Designing a nanobody against a PRD domain-containing protein

A histidine, whose ring can both pack against a partner and hydrogen-bond to it, sits on a mostly helical face of the target, a PRD domain-containing protein from Pasteurellaceae. The binder is a nanobody with three variable loops, CDR1, CDR2 and CDR3. All structures and binding outcomes here are predictions, not measurements.

Target sequence: MDIQSHLKMLQVRKLIDEQIVEIVFNAQDHLAQHWHVDVNTMQVQTLLVHLANALGRIKRQHCASPLHKDFQIKIQSAVCFPVVSAMHQDILDLIPFPIPDNEQTYFLANYYSLLLDQPDILKKCN

Starting nanobody: QVQLQESGGGLVQAGGSLRLSCAASGRTDSIKVIGWFRQAPGKEREFVTAIIWSDGSTNYADSVKGRFTISRDNAKNTAYLQMNSLKPEDTAVYYCAGLLGFWSTDENDYNYWGQGTQVTVSS

A model of the two together, with the target as the first chain:
Amino acid sequence: MDIQSHLKMLQVRKLIDEQIVEIVFNAQDHLAQHWHVDVNTMQVQTLLVHLANALGRIKRQHCASPLHKDFQIKIQSAVCFPVVSAMHQDILDLIPFPIPDNEQTYFLANYYSLLLDQPDILKKCN
Amino acid sequence: QVQLQESGGGLVQAGGSLRLSCAASGRTDSIKVIGWFRQAPGKEREFVTAIIWSDGSTNYADSVKGRFTISRDNAKNTAYLQMNSLKPEDTAVYYCAGLLGFWSTDENDYNYWGQGTQVTVSS
């Protein structure tokens, strides 16, 4: 199922709204154009669906439990963390409402996983 | 692709135990998390527990903490759900699910699903 069809299904189920769909496509475009991410991979599609679902939860005043601290430390200690953090901040800037710290830990983990899957991004962004 | 197959469901008396298995096959190296969800008749599917495959970190819904234990066997690509002190409220179809991202209790994030296995707890 492609990202457009998946997001439409979430809209029909009233889990996300049109604002969230726009944010997710803007995030996809930014990752592709600025960060040179191959956005057609299953890993990136999963990341974008997670972003959509998280934003829907946040609008419903629900928040995920934080990522386990050992994983947070591992990510923060990684050599690639400055790129992870920069990607994260870029996407946060597209979102017109506050994101709880707990949800942000999962966003960071997903960008970390993305860089492991597409390490050439680090070379292209230097 | 990834296929997930649950086994171990059945009928058990209240206070009893069951052990569910979730065997993963195919491109299993892409899965980051294995989770268990359950759906009781007439209710929405709910998160039960999950394990991070790489380091074995776990999370449990409050309703099952202390009674259920998730574990993994990397050599068999299998996750286990040990269910102890079962209550009639635990009666449900139990689903194994695979997640390619890091950690979620939201069923809508999970990429792969098993067919489900029935657990029935009689009083």

Residues are numbered sequentially along each chain, without an antibody numbering scheme. Each design is made from and compared with the current lead, initially the starting nanobody, which has no reliable placement on the target.

1. What does Asp55Val do in the binder's CDR2? Result: The replacement is computed to be neutral, and the current lead stays. A negative charge gives way to a small, branched hydrocarbon, but neither version is placed firmly enough to assign contacts.

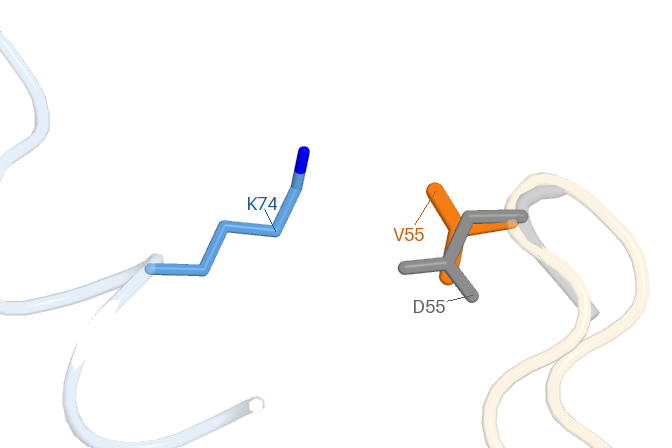
Asp55Val with the old binder laid onto the new pose, showing the old side chain in gray, the new one in orange and target Lys74 in blue. Each close-up shows one of several predicted models, with close polar atoms joined by dashes; some don't hold up in repeat predictions, and the text doesn't count them.

2. How does Ser57Asp, also in CDR2, fare? Result: It is computed to make little difference and is not kept. Exchanging a hydroxyl for a carboxylate leaves the nanobody's position unresolved.

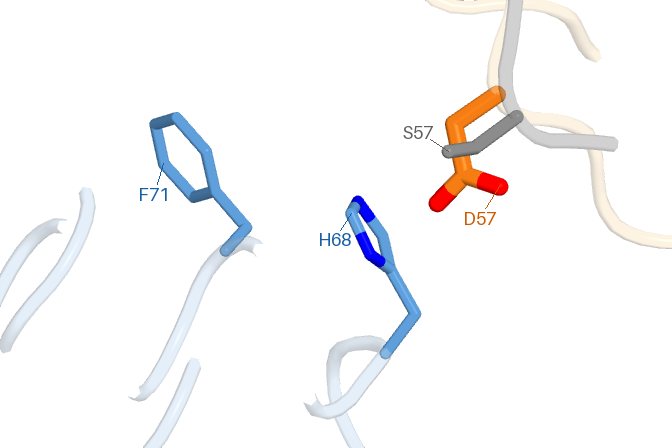
Ser57Asp with target His68 and Phe71.

3. What follows from Asn111Leu in CDR3? Result: This design is computed to be unfavorable, so asparagine stays. Leucine is similar in size, but its side chain cannot form hydrogen bonds. The amide may therefore matter, although neither design has a dependable pose to show how.

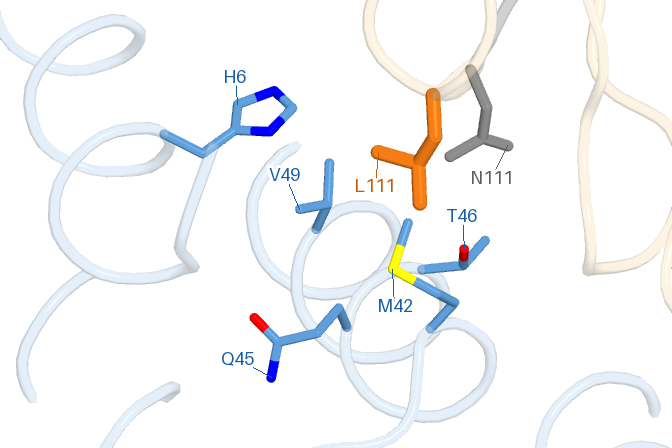
Asn111Leu with target Met42, Gln45, Thr46 and Val49.

4. What happens with Ser57Val in CDR2? Result: The computed effect is neutral, and serine remains. The pose is still uncertain, and neither a charged nor a hydrophobic side chain has helped here.

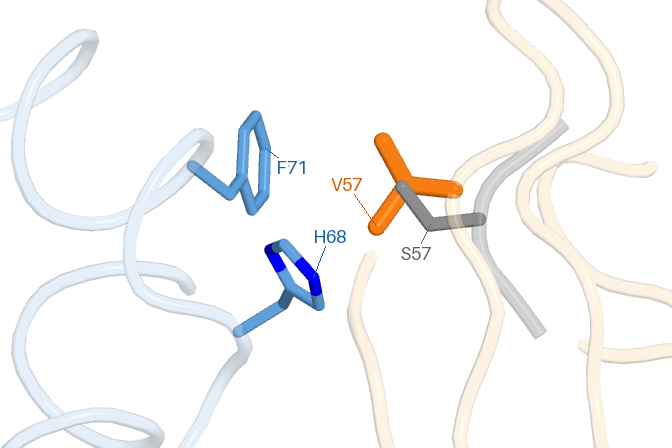
Ser57Val with target His68 and Phe71.

5. How does the CDR2 charge reversal Asp55Lys compare? Result: It is computed to be unfavorable and is dropped. There are no trustworthy contacts to compare. Since valine is tolerated here, the likelier problem is the long, positive side chain, perhaps repelled by target Lys74, rather than the missing acid.

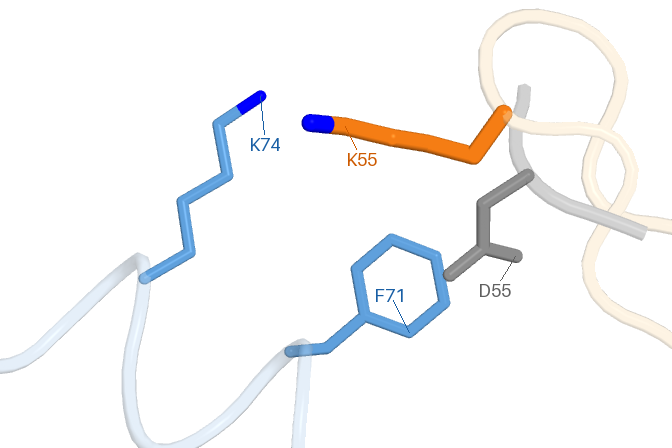
Asp55Lys with target Phe71 and Lys74.

6. What comes of Gly101Tyr + Asn108Asp in CDR3? Result: The pair is computed to be unfavorable, and neither replacement is kept. One puts a large ring at a flexible position and the other adds a negative charge. Their effects cannot be separated, and no settled pose explains the loss.

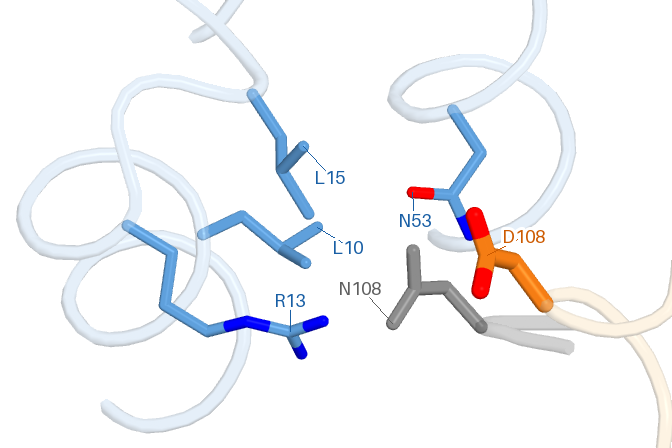
Asn108Asp with target Leu10, Arg13, Leu15 and Asn53.

7. What about Thr58Tyr + Trp103Leu, in CDR2 and CDR3 respectively? Result: Together they are computed to be favorable, and this design becomes the current lead. The nanobody now takes a defined position, with Tyr58 grazing target His68 and Phe71, and Leu103 lightly touching target Phe71 and Tyr106. A larger side chain in one loop and a smaller one in the other may fit this aromatic patch better, but this design alone cannot divide the credit.

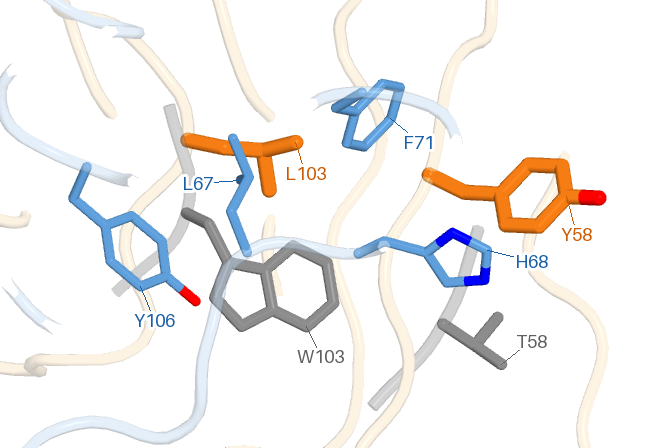
Thr58Tyr + Trp103Leu with target Leu67, His68, Phe71 and Tyr106.

8. How does CDR3 respond to Leu100Phe + Ser104Leu? Result: The combination is computed to be unfavorable and is set aside. In the current lead, Leu100 rests against target Met42, and Ser104 just reaches target His50 and Tyr106. With both enlarged, the pose becomes uncertain again, possibly through crowding at either position.

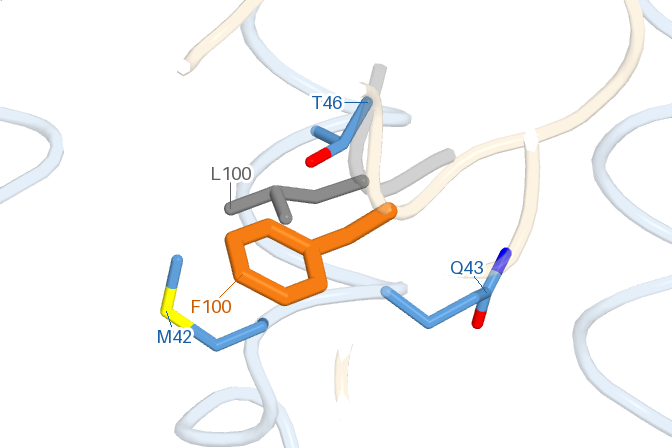
Leu100Phe with target Met42, Gln43 and Thr46.

9. What is the effect of Gly101Asn + Asn108Tyr in CDR3? Result: These replacements are computed to be neutral and are not carried forward. Where Gly101 only brushes target Thr46, Asn101 packs against target Gln43 and Thr46 and hydrogen-bonds to the Gln43 backbone. Like the asparagine it replaces, Tyr108 hydrogen-bonds to target Arg13 and, through its backbone, to target Asn53. It also adds packing against target Leu10, Arg13 and Leu15, while binder Ser57 loses its packing with target Phe71. New contacts do not necessarily improve predicted binding.

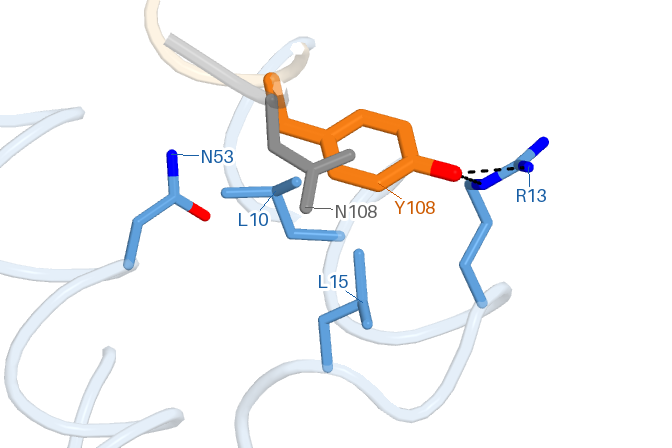
Asn108Tyr with target Leu10, Arg13, Leu15 and Asn53.

10. What does Val33Ser do in CDR1? Result: It is computed to be favorable and joins the current lead. Neither side chain touches the target consistently, so the effect is probably indirect. Binder Asn59 gains hydrogen bonds to target Tyr106 and the backbone of target His68, while binder Phe102 leaves target Leu67 and Ala109 for target Tyr112. The smaller, polar serine may let the neighboring loops settle differently.

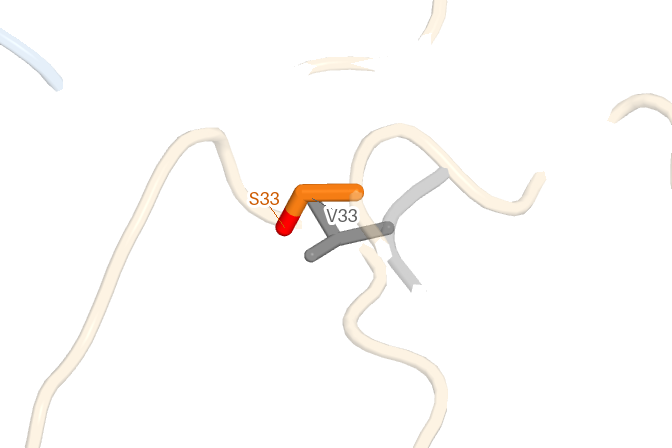
Val33Ser, with no target residue near enough to be drawn.

11. How does Leu103Trp in CDR3 fare? Result: Restoring tryptophan is computed to be strongly unfavorable, so leucine stays. Both side chains lie against target Leu67, but binder Asn59 loses both of its new hydrogen bonds, and binder Lys32 loses a salt bridge to target Asp117. Binder Phe102 returns to target Ala109. The bulky ring seems to disturb the seating of the other loops, which suggests that leucine contributes to the gain in design 7.

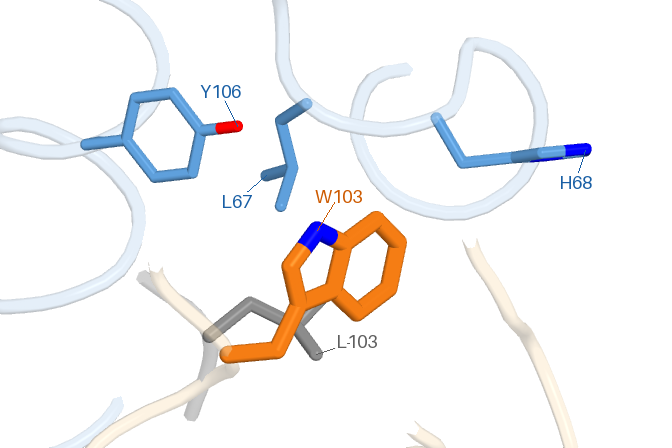
Leu103Trp with target Leu67, His68 and Tyr106.

12. What happens with Tyr112Leu in the binder's CDR3? Result: The computed effect is strongly unfavorable, and tyrosine is retained. It only skims target Met42, and leucine makes no lasting target contact. Binder Phe102 also trades target Leu116 for Ala109. These modest changes hardly explain so large a loss, so the tyrosine may be supporting the shape of its own loop.

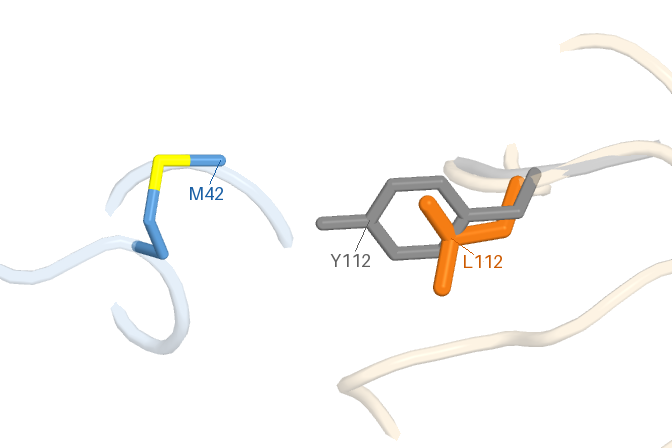
Binder Tyr112Leu with target Met42.

13. What follows from Leu100Lys in CDR3? Result: Lysine is computed to be strongly unfavorable and is discarded. Leucine packs against target Met42 and Thr46, whereas lysine keeps only Met42. The salt bridge from binder Lys32 to target Asp117 goes, as does the packing of binder Phe102 with target Tyr112 and Leu116. New contacts, including binder Thr105 against target Tyr106, do not compensate. A charge probably suits this largely nonpolar spot poorly.

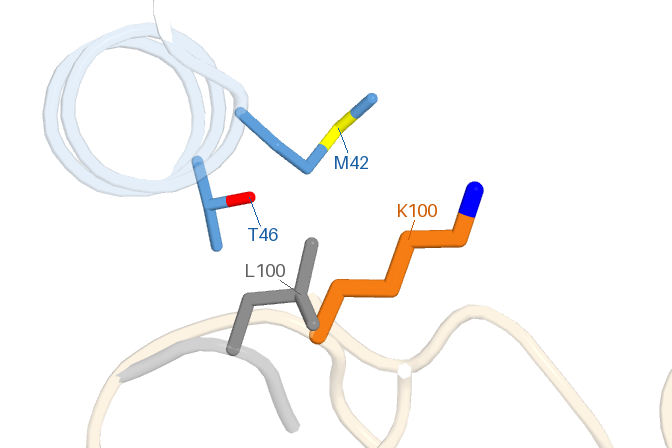
Leu100Lys with target Met42 and Thr46.

14. How does Ser104Phe in CDR3 compare? Result: It is computed to be unfavorable, leaving the current lead unchanged. Serine makes only glancing contact with target His50 and Tyr106, while phenylalanine packs against both and against target Asn110. However, the hydrogen bonds from binder Asn59 to target His68 and from binder Asn108 to target Asn53 disappear, and binder Phe102 shifts from target Leu116 to Ala109. The ring may win its local contacts by displacing its neighbors.

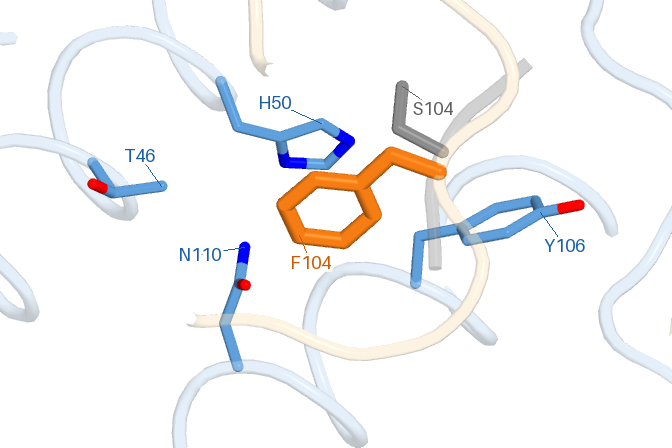
Ser104Phe with target Thr46, His50, Tyr106 and Asn110.

15. What comes of Asp109Tyr in CDR3? Result: This design is computed to be strongly unfavorable, and aspartate stays. The aspartate hydrogen-bonds to target His50 and Asn53 and sits against the histidine ring. With tyrosine, the nanobody can no longer be placed reliably. The short carboxylate appears to be a polar anchor whose geometry a large ring cannot reproduce.

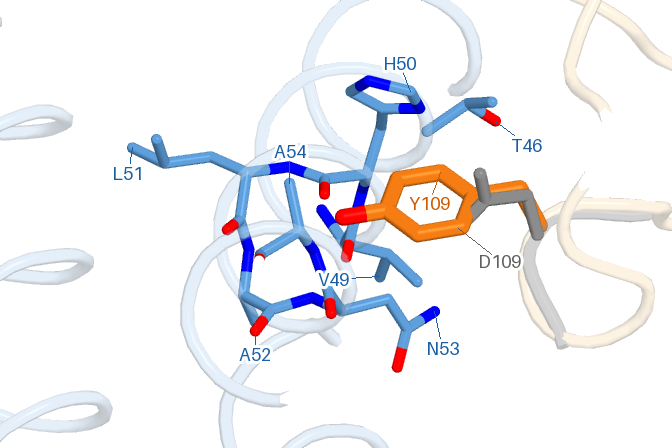
Asp109Tyr laid onto the earlier design's pose, with target Thr46, Val49, His50 and Asn53.

16. What does Phe102Pro do in CDR3? Result: Proline is computed to be strongly favorable, and this design becomes the current lead. Phenylalanine lies against target Phe71, Tyr112, Ser113 and Leu116, while the compact proline meets target Ala109, Asn110 and Ser113. Binder Asn59 gains a hydrogen bond to the backbone of target Pro66. Proline restricts backbone motion and may hold CDR3 in a shape that fits this helix. Contact with target Ala109, seen in several unfavorable designs, is thus unlikely to be harmful in itself.

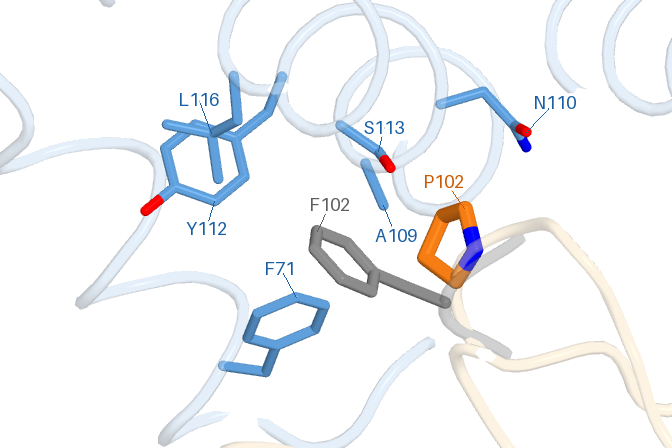
Phe102Pro with target Phe71, Ala109, Asn110, Tyr112, Ser113 and Leu116.

The best design overall carries Val33Ser + Thr58Tyr + Phe102Pro + Trp103Leu. It is computed to be strongly favorable relative to the start, and its interface is predicted with confidence.

Final nanobody: QVQLQESGGGLVQAGGSLRLSCAASGRTDSIKSIGWFRQAPGKEREFVTAIIWSDGSYNYADSVKGRFTISRDNAKNTAYLQMNSLKPEDTAVYYCAGLLGPLSTDENDYNYWGQGTQVTVSS

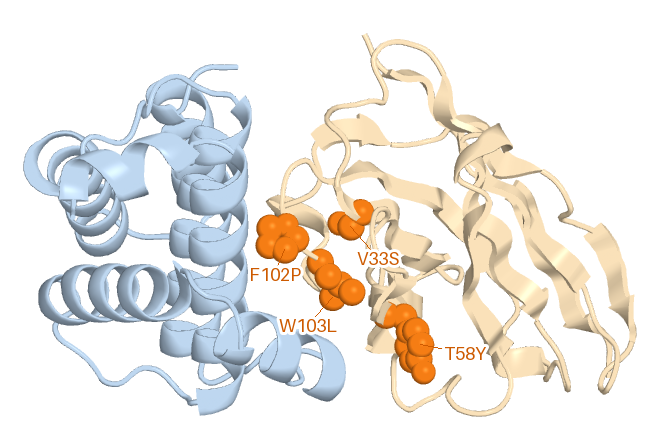
The whole final complex, with the target in pale blue, the binder in pale orange and the side chains that differ from the start as orange spheres.

Against this target, the predictions favor a CDR3 with short polar side chains facing the helix around target His50. Binder Asp109 hydrogen-bonds to target His50 and Asn53, binder Asn111 to target Thr46, and binder Asn108 to target Arg13 and Asn53, while binder Asp106 forms a salt bridge with target Arg57. Nonaromatic, nonpolar residues supply packing: binder Leu100 on target Met42 and Thr46, binder Pro102 along the helix bearing target Ala109, and binder Leu103 on target Leu67.

In CDR2, the favored arrangement has the Asn59 amide bonded to target Tyr106 and the backbone of target Pro66 and His68. Binder Tyr58 rests on target His68, and binder Ile52 and Ser57 on target Phe71. Salt bridges join binder Lys32 in CDR1 to target Asp117 and binder Asp55 to target Lys74, although the starting nanobody tolerates losing that acid.

The predictions also favor serine at binder position 33 and tyrosine at 112, despite their scant target contact. They argue against lysine at binder positions 55 and 100, leucine at 111 and 112, and large aromatic rings at 102, 103, 104 and 109. Overall, they favor compact CDR3 contact residues that preserve the surrounding hydrogen bonds over bulkier ones that add local packing.